# A minibinder for a bacterial long-chain-fatty-acid–CoA ligase

A tryptophan on a β-strand, with two phenylalanines on a neighbouring helix, marked this site on a bacterial long-chain-fatty-acid–CoA ligase. All structures and binding outcomes below were computed, and none was measured.

Target sequence: MPNPSSYVHPIHFEDFDGFQFERLVFAYHVRAERWQTLEWYGQVGGDLGRDIWGIREDDESVCIQCVNRHKLTFAKIKEDLAKVLSAPHGIPDRFRVVERGTISAGMRDKIKAHVQAAGVKHCDL

Starting binder, 66 residues: GMYIIEIPEEEASPETILEAIRRALGLDEDEDEIALDYAIRATYDPETRTWTIEGYDKEEWYRRHQ

In silico complex, binder last:
């Protein structure tokens, strides 16, 4: 019989790469920073389901958008931000994009400018 | 899911948090994390130094965030 470590998870938890990525991002953030609360909405329907929302110990609100494919576009960021701003939480203090791939410097500048123009104090890429 | 999982801060790691998420959603080990109707909340209590991981459904989320 195969070694248990090689059976470590032949279960297909990775069948949905995007959701696995979101869970990892969530779990990492829980430990990496000091939070009052951190919520993962990726499992709750539709377009709202791709974000993580946290309140740090110092009351800073942080919206974390996970991009689980290599096709990050400015149009996608605009669309996602509009949905985030229309959600019950309102305007976050910080908007963070966690991306598997590389984002060009020009794209980073464009995204930061757009996000800050919408009233978000900080943007992390 | 209405399961509440508590993790002492010193035991919190990516692995234990991922396991707590599965338990909070009521998923068996062989069940995929495809349950799109649930959200996860992690709340930290500094007095007890304990994380609480809780699953709740979409309608409960809307009730809390009206």
């Amino acid at each position: 019989m195969p070694n248990p470590s090689s059976y470590v998870h032949p279960i297909h938890f990775e069948d949905f790469d995007g959701f696995q990525f979101e869970r990892l991002v969530f779990a990492y953030h829980v430990r990496a920073e000091r939070w009052q609360t951190l919520e993962w909405y990726g499992q709750v329907g539709g377009d709202l389901g791709r974000d993580i929302w946290g309140i740090r110990e110092d009351d800073e609100s942080v919206c974390i958008q996970c991009v689980n494919r290599h096709k990050l576009t400015f149009a996608k960021i605009k669309e996602d931000l509009a949905k985030v701003l229309s959600a019950p939480h309102g305007i976050p203090d910080r908007f963070r994009v966690v991306e598997r791939g590389t984002i060009s410097a020009g794209m980073r500048d464009k995204i930061k400018a757009h996000v800050q123009a919408a009233g978000v104090k900080h943007c992390d890429l | 899911g209405m399961y509440i999982i508590e993790i002492p801060e010193e035991e919190a790691s990516p692995e234990t948090i991922l396991e707590a998420i599965r338990r909070a959603l009521g998923l068996d080990e062989d069940e995929d994390e495809i349950a799109l109707d649930y959200a996860i909340r992690a709340t930290y209590d500094p007095e007890t130094r304990t994380w609480t991981i809780e699953g709740y459904d979409k309608e409960e989320w809307y009730r809390r965030h009206q």

The binder's second strand paired with the target strand carrying Trp40, while its first helix lay against the target's Arg23, Phe26, Ala27 and Val30. Each candidate was compared with its parent, the best design up to that point. Mutations are always in the binder, and target residues are identified as such.

## The second strand and the loop leading into it

Glutamine in place of Glu33 made predicted binding far weaker. This loop glutamate had formed a salt bridge with the target's Arg23, and the candidate had no reliable docked position. Losing the charge pair may have mattered in the starting design, which remained the parent.

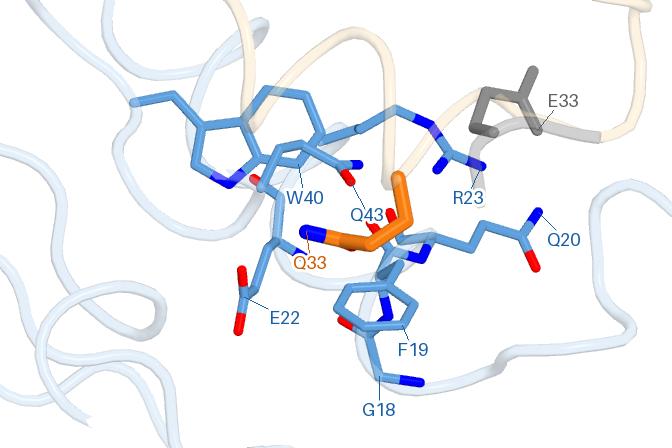
Glutamine (orange) in place of Glu33 (gray), overlaid on the parent's pose, with target residues including Phe19 and Arg23 in blue. The close-ups each come from a single predicted structure, whose polar contacts are dashed; the text follows the consensus of the predictions, so the two can differ.

Proline in place of Leu36 ranked better and was kept. The leucine had rested against the target's Phe19 and Gln43. Proline retained Phe19, reached Trp40 and made a backbone hydrogen bond with Gln43. Its ring restricts the backbone, which may have settled the loop beside the strand.

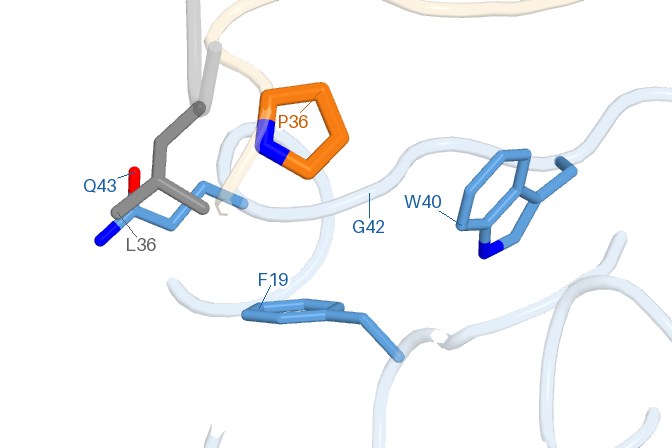
Proline in place of Leu36, with target Phe19, Trp40 and Gln43.

Alanine in place of Leu18, phenylalanine in place of Tyr38, valine in place of Ala39 and tyrosine in place of Trp51 were together expected to help, and all four were carried forward. The pose shifted. Position 38, formerly just brushing the target, now packed against its Phe19, Trp40 and Gly42 and bonded to the Gly42 backbone. On the third strand, Tyr51 kept the target's Val30 and exchanged Trp35 for a hydrogen bond to Arg31. Val39 stayed on the target's Tyr41, while Ala18 kept its Arg23 but lost Ala27. No single mutation could be credited.

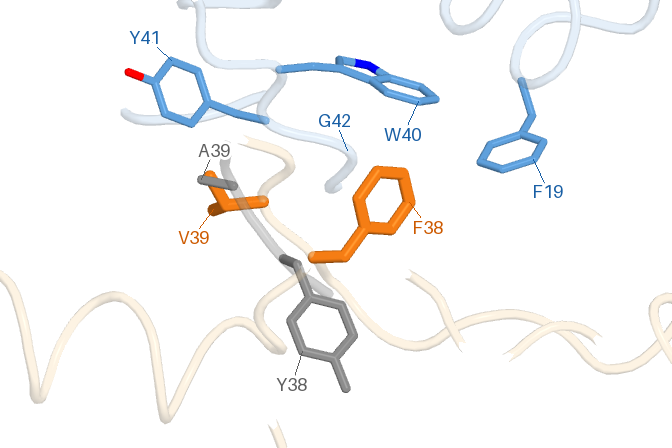
Phenylalanine in place of Tyr38 and valine in place of Ala39, with target Phe19, Trp40, Tyr41 and Gly42.

With asparagine in place of Ile40, predicted binding was far weaker. The isoleucine had lain against the target's Phe26 and Trp40 and joined the backbone pairing. The candidate found no dependable pose, probably because a polar amide suits that aromatic surface poorly.

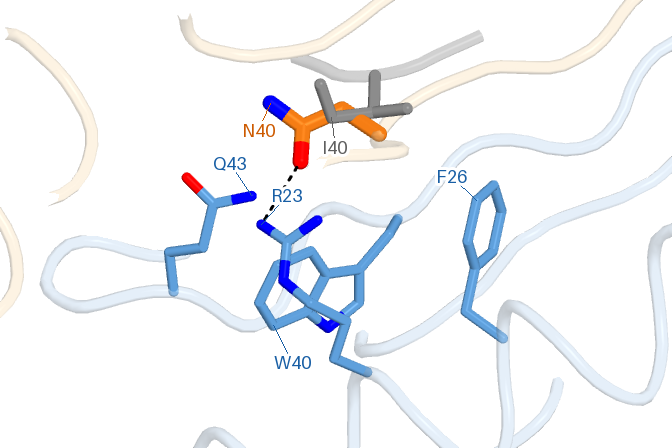
Asparagine in place of Ile40, with target Phe26 and Trp40.

Proline in place of Ile34 strengthened predicted binding, giving a new parent. The isoleucine had no stable contact by this stage, whereas proline lay on the target's Phe19, and the binder's Phe38 gained contact with target Gln43. Proline rings stack well on aromatic faces, and a stiffer loop may also have contributed.

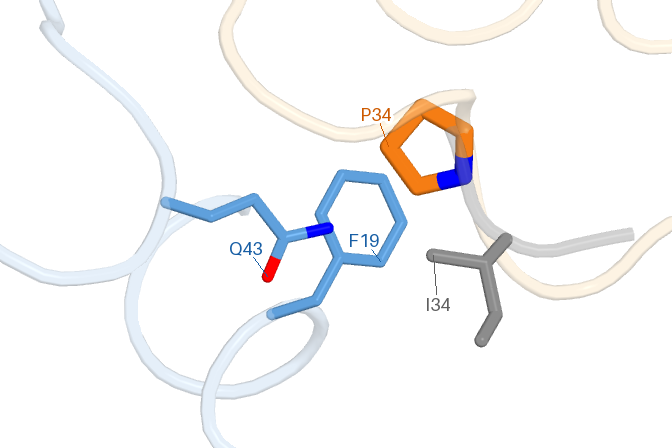
Proline in place of Ile34, with the earlier binder overlaid on the new pose near target Phe19 and Gln43.

Valine in place of Glu33 ranked worse. Neither side chain touched the target consistently in this background, so direct contacts did not explain the result. Elsewhere, the binder's Phe38 lost target Gln43, and its Lys58 lost target Tyr41 and Gly46.

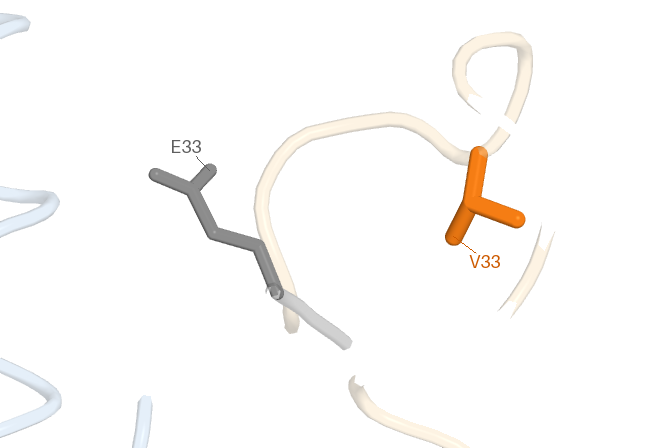
Valine in place of Glu33, with the earlier binder overlaid on the new pose and no target residue near enough to draw.

Glycine in place of Asp37 left the ranking about level and was not adopted. The aspartate had only grazed the target, while glycine formed a backbone hydrogen bond with its Gly42. The same Phe38 and Lys58 contacts disappeared as in the previous candidate, so their loss did not necessarily carry a penalty.

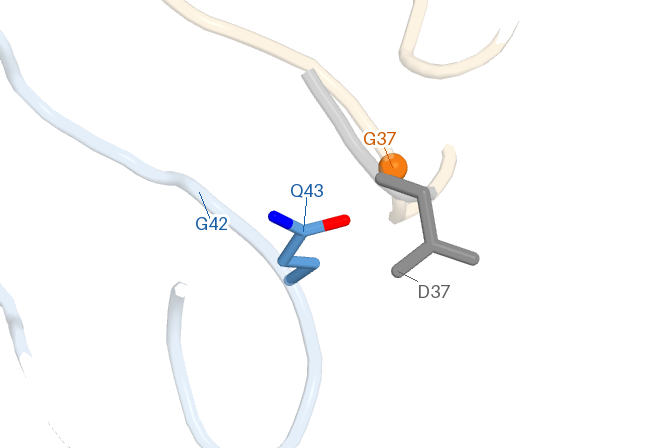
Glycine in place of Asp37, with target Gly42 and Gln43.

## The aromatic patch and the paired strands

Aspartate in place of Glu33, tyrosine in place of Phe38, glutamate in place of Ile40 and alanine in place of Lys58 were expected to hurt severely. No convincing complex emerged. A charge against the target's Phe26 and Trp40 was a likely cause, echoing the asparagine result, although the second helix also gave up the lysine that had reached target Tyr41.

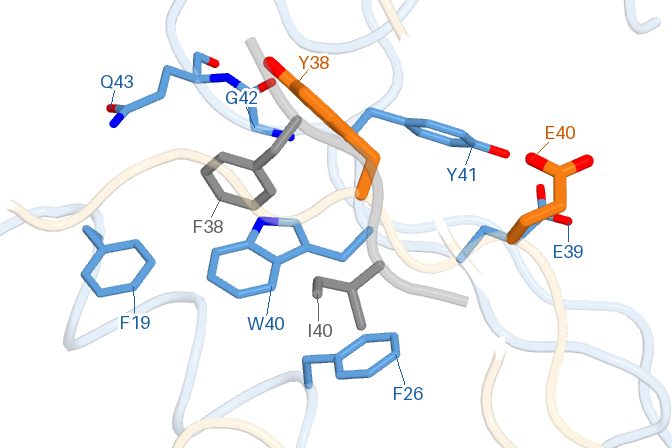
Tyrosine in place of Phe38 and glutamate in place of Ile40, overlaid on the parent's pose near target Phe19, Phe26 and Trp40.

A candidate with leucine in place of Ile17, methionine in place of Phe38, alanine in place of Val39 and leucine in place of Ala42 ranked far worse. Methionine lost the ring's packing on target Phe19 and Trp40. Of the target's Ala27, Val30 and Arg31, Leu17 retained only Val30. Leu42 kept its strand pairing but lost target Phe26, and Ala39 still touched target Tyr41. Hydrophobicity alone apparently did not ensure a fit.

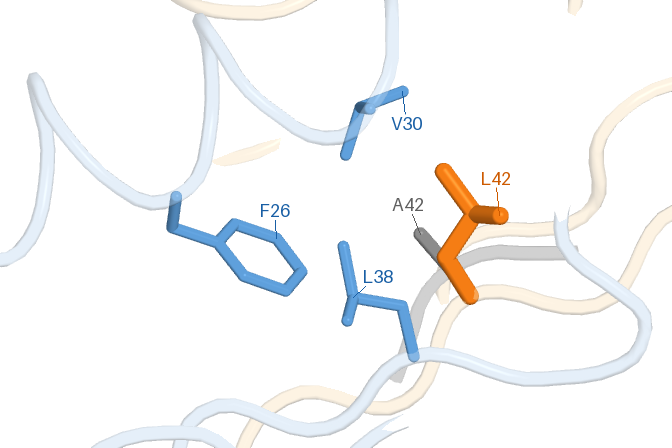
Leucine in place of Ala42, with target Phe26, Val30 and Leu38.

Predicted binding was also much weaker with valine in place of Glu19, glycine in place of Pro34, glutamine in place of Phe38 and methionine in place of Thr43. Position 19 had been marginal, and Met43 still met the target's Thr37. The clearer change was at target Phe19, which lost close packing from both the proline and the phenylalanine, plausibly leaving its ring uncovered.

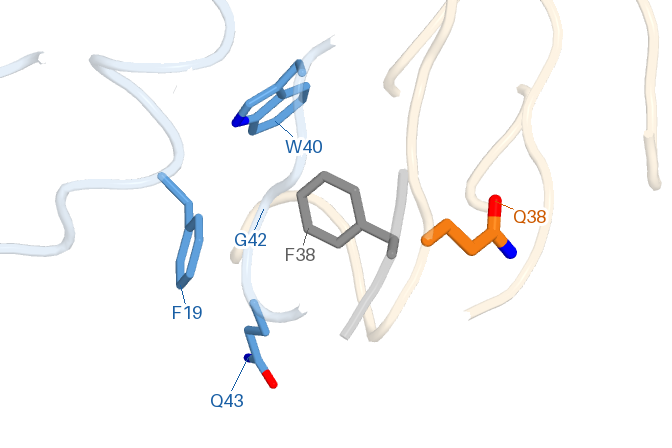
Glutamine in place of Phe38, with target Phe19, Trp40 and Gly42.

Glycine in place of Arg41 ranked far worse on its own. The arginine had packed against the target's Glu39 and formed a salt bridge with it, while glycine hardly made contact. Glycine also favors strands poorly, so both lost charge pairing and a looser backbone could have been responsible.

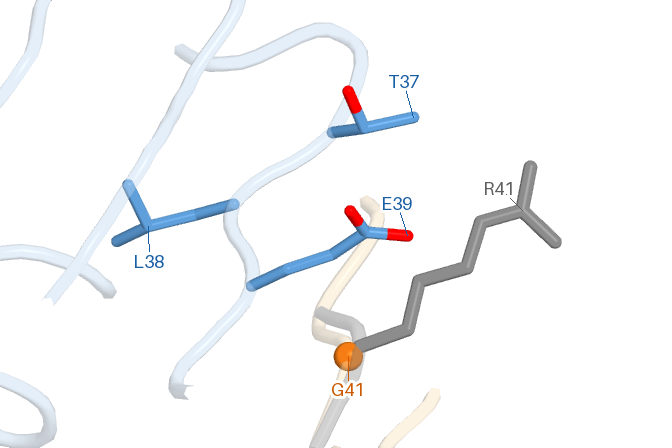
Glycine in place of Arg41, with target Thr37, Leu38 and Glu39.

## The rim, the helices and the supporting sheet

Tyrosine in place of Glu6, glycine in place of Asp37, tyrosine in place of Phe38 and glutamate in place of Tyr62 left predicted binding essentially unchanged, and the parent stayed. Position 6 made no lasting contact either way. Tyr38 preserved the packing on target Phe19 and Trp40, and Gly37 again bonded to target Gly42. Glu62 gave up the tyrosine's hydrogen bond to target Asp47, suggesting that bond was dispensable here.

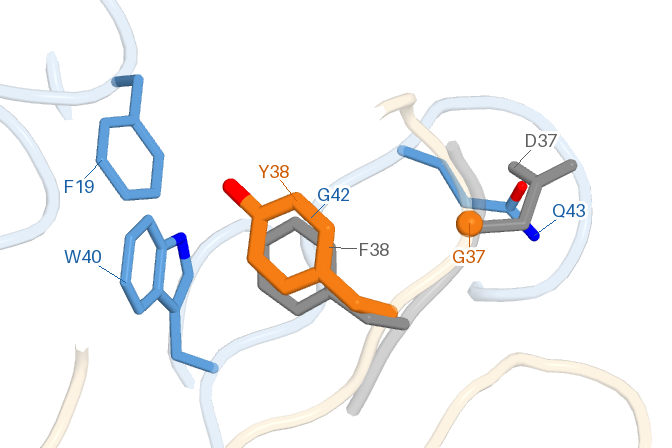
Tyrosine in place of Phe38 and glycine in place of Asp37, with target Phe19, Trp40 and Gly42.

Tryptophan in place of Tyr44 ranked about the same and was not retained. The tyrosine had skimmed the target's Arg34 and Trp35, and the larger ring packed on Arg34. The binder's Arg49 also came near that arginine, so repulsion may have offset any benefit.

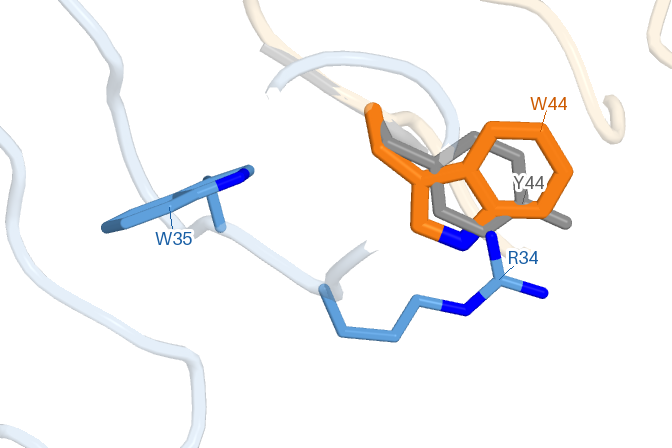
Tryptophan in place of Tyr44, with target Arg34 and Trp35.

Alanine in place of Ile17, aspartate in place of Glu19, tryptophan in place of Leu25 and proline in place of Lys58 weakened predicted binding greatly. The candidate had no trustworthy pose. Alanine removed bulk facing target Ala27 and Val30, tryptophan may have crowded target Phe19, and proline could have disrupted the second helix. These effects could not be separated.

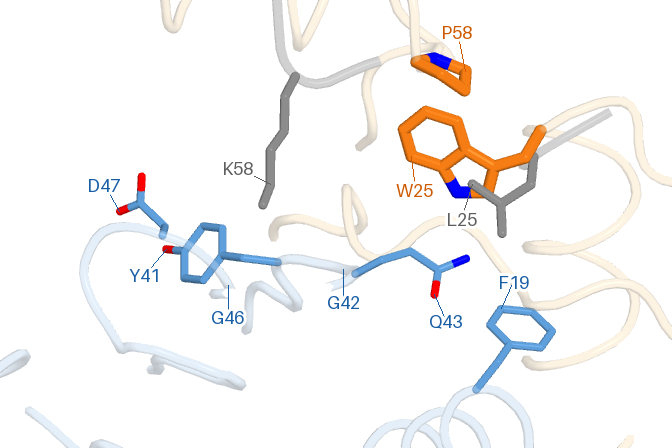
Proline in place of Lys58 and tryptophan in place of Leu25, overlaid on the parent's pose near target Phe19, Tyr41 and Gly46.

Tyrosine in place of Phe38, alone, made no appreciable difference to the ranking, so phenylalanine stayed. Tyrosine kept the packing on target Phe19 and Trp40 and the backbone bond to Gly42. Either ring seemed adequate, which cautioned against crediting the earlier four-mutation gain to removal of the hydroxyl.

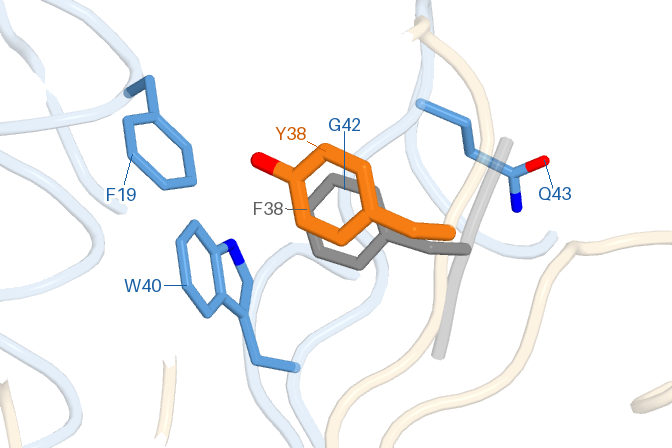
Tyrosine in place of Phe38, with target Phe19, Trp40, Gly42 and Gln43.

Leucine in place of Ala18, glycine in place of Asp30, tyrosine in place of Phe38 and glutamate in place of Tyr62 were expected to hurt. Leu18 reached the target's Leu24 and Ala27 but lost the backbone bond to Arg23. The binder's Tyr38 left target Phe19, and its Tyr51 no longer bonded to target Arg31. Since the mutations at 38 and 62 had been tolerated together, suspicion fell on bulk at 18 or flexibility at the non-contacting position 30.

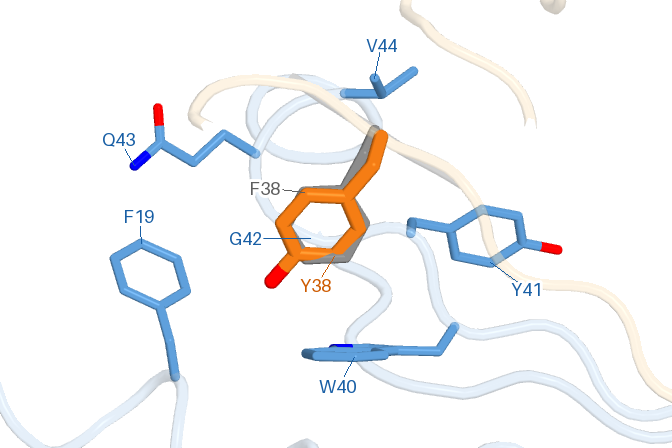
Tyrosine in place of Phe38, with target Phe19, Trp40, Tyr41 and Gly42.

The ranking barely moved with aspartate in place of Glu9, lysine in place of Pro14, aspartate in place of Pro36 and leucine in place of Ile40, and none was kept. Asp9 lost the salt bridge to target Arg34, Lys14 lost packing on target Tyr28 and Arg31, and position 36 was by now peripheral. Leu40 preserved the contacts with target Phe26 and Trp40, consistent with a need for a nonpolar side chain there.

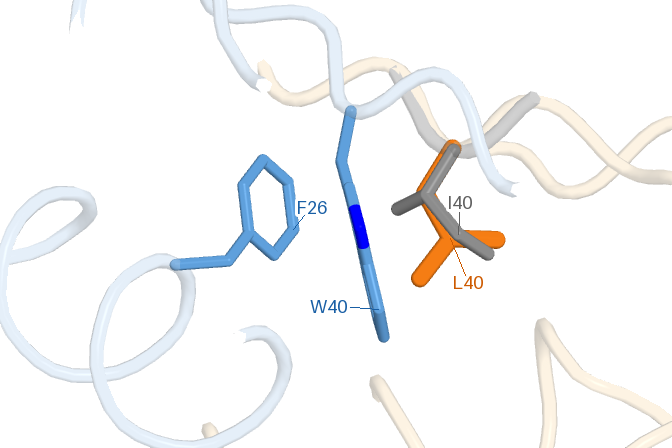
Leucine in place of Ile40, with target Phe26 and Trp40.

Phenylalanine in place of Asp32, aspartate in place of Glu33, aspartate in place of Tyr44 and phenylalanine in place of Tyr62 ranked far worse, with no credible docking. Only Tyr62 had made firm contact, with target Asp47, and that had seemed expendable. The contacts offered little explanation, though the loop or sheet may have been destabilized.

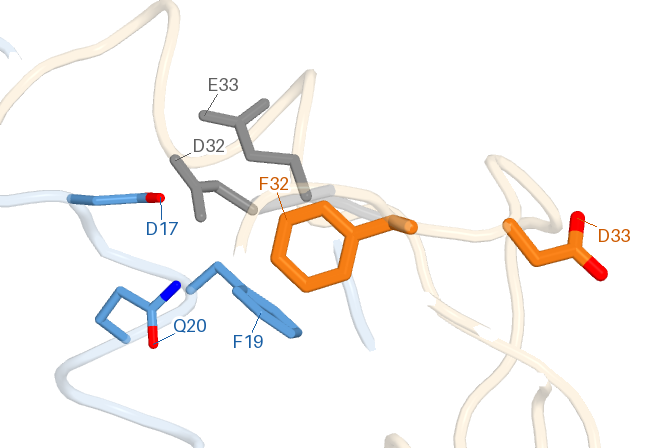
Phenylalanine in place of Asp32 and aspartate in place of Glu33, overlaid on the parent's pose near target Asp17, Phe19 and Gln20.

Valine in place of Tyr51 gave far weaker predicted binding. The tyrosine had packed on the target's Val30 and Arg31 and hydrogen-bonded to the latter. Valine scarcely reached either. Because tryptophan had also reached Val30, a large ring appeared useful for spanning this gap.

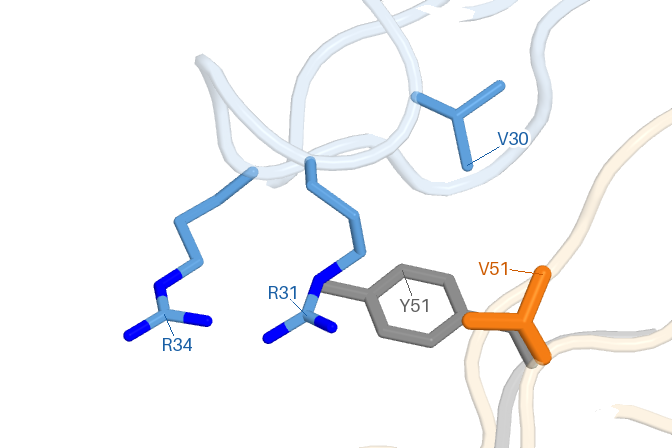
Valine in place of Tyr51, with target Val30, Arg31 and Arg34.

## What the predictions favored

The best design was the candidate that introduced Pro34. It also carried Ala18, Pro36, Phe38, Val39 and Tyr51, ranked far better than the start and had a confidently modelled interface.

Final sequence: GMYIIEIPEEEASPETIAEAIRRALGLDEDEDEPAPDFVIRATYDPETRTYTIEGYDKEEWYRRHQ

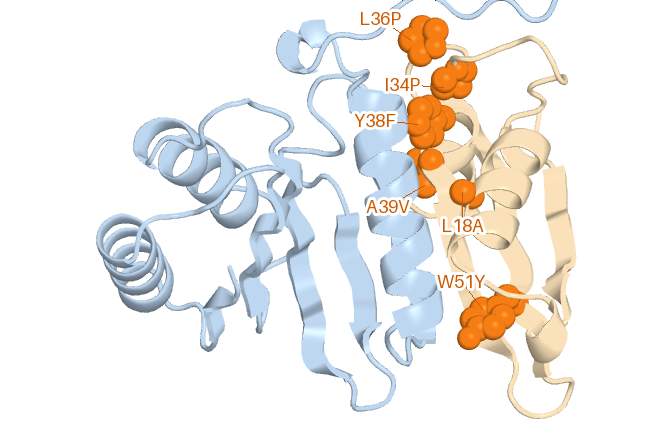
The final complex, with the target pale blue, the binder pale orange and side chains differing from the start as orange spheres.

The predictions favored a binder strand paired with the target's Leu38, Trp40 and Gly42, with nonpolar cover for its Phe19, Phe26 and Trp40. On the binder, that meant phenylalanine or tyrosine at 38, isoleucine or probably leucine at 40, and proline at 34. Arginine at 41 matched the target's Glu39, and tyrosine at 51 reached its Val30 and Arg31. Proline at 36 helped when introduced but later seemed replaceable. Support for Ile17, Ala18 and Ala42 came only from combined mutations.

The predictions argued against polar residues at 40, glycine at 41, a short side chain at 51 and, less certainly, non-aromatic residues at 38. Glu33 was best left alone even without a steady contact, and extra contacts at the rim brought no clear gain.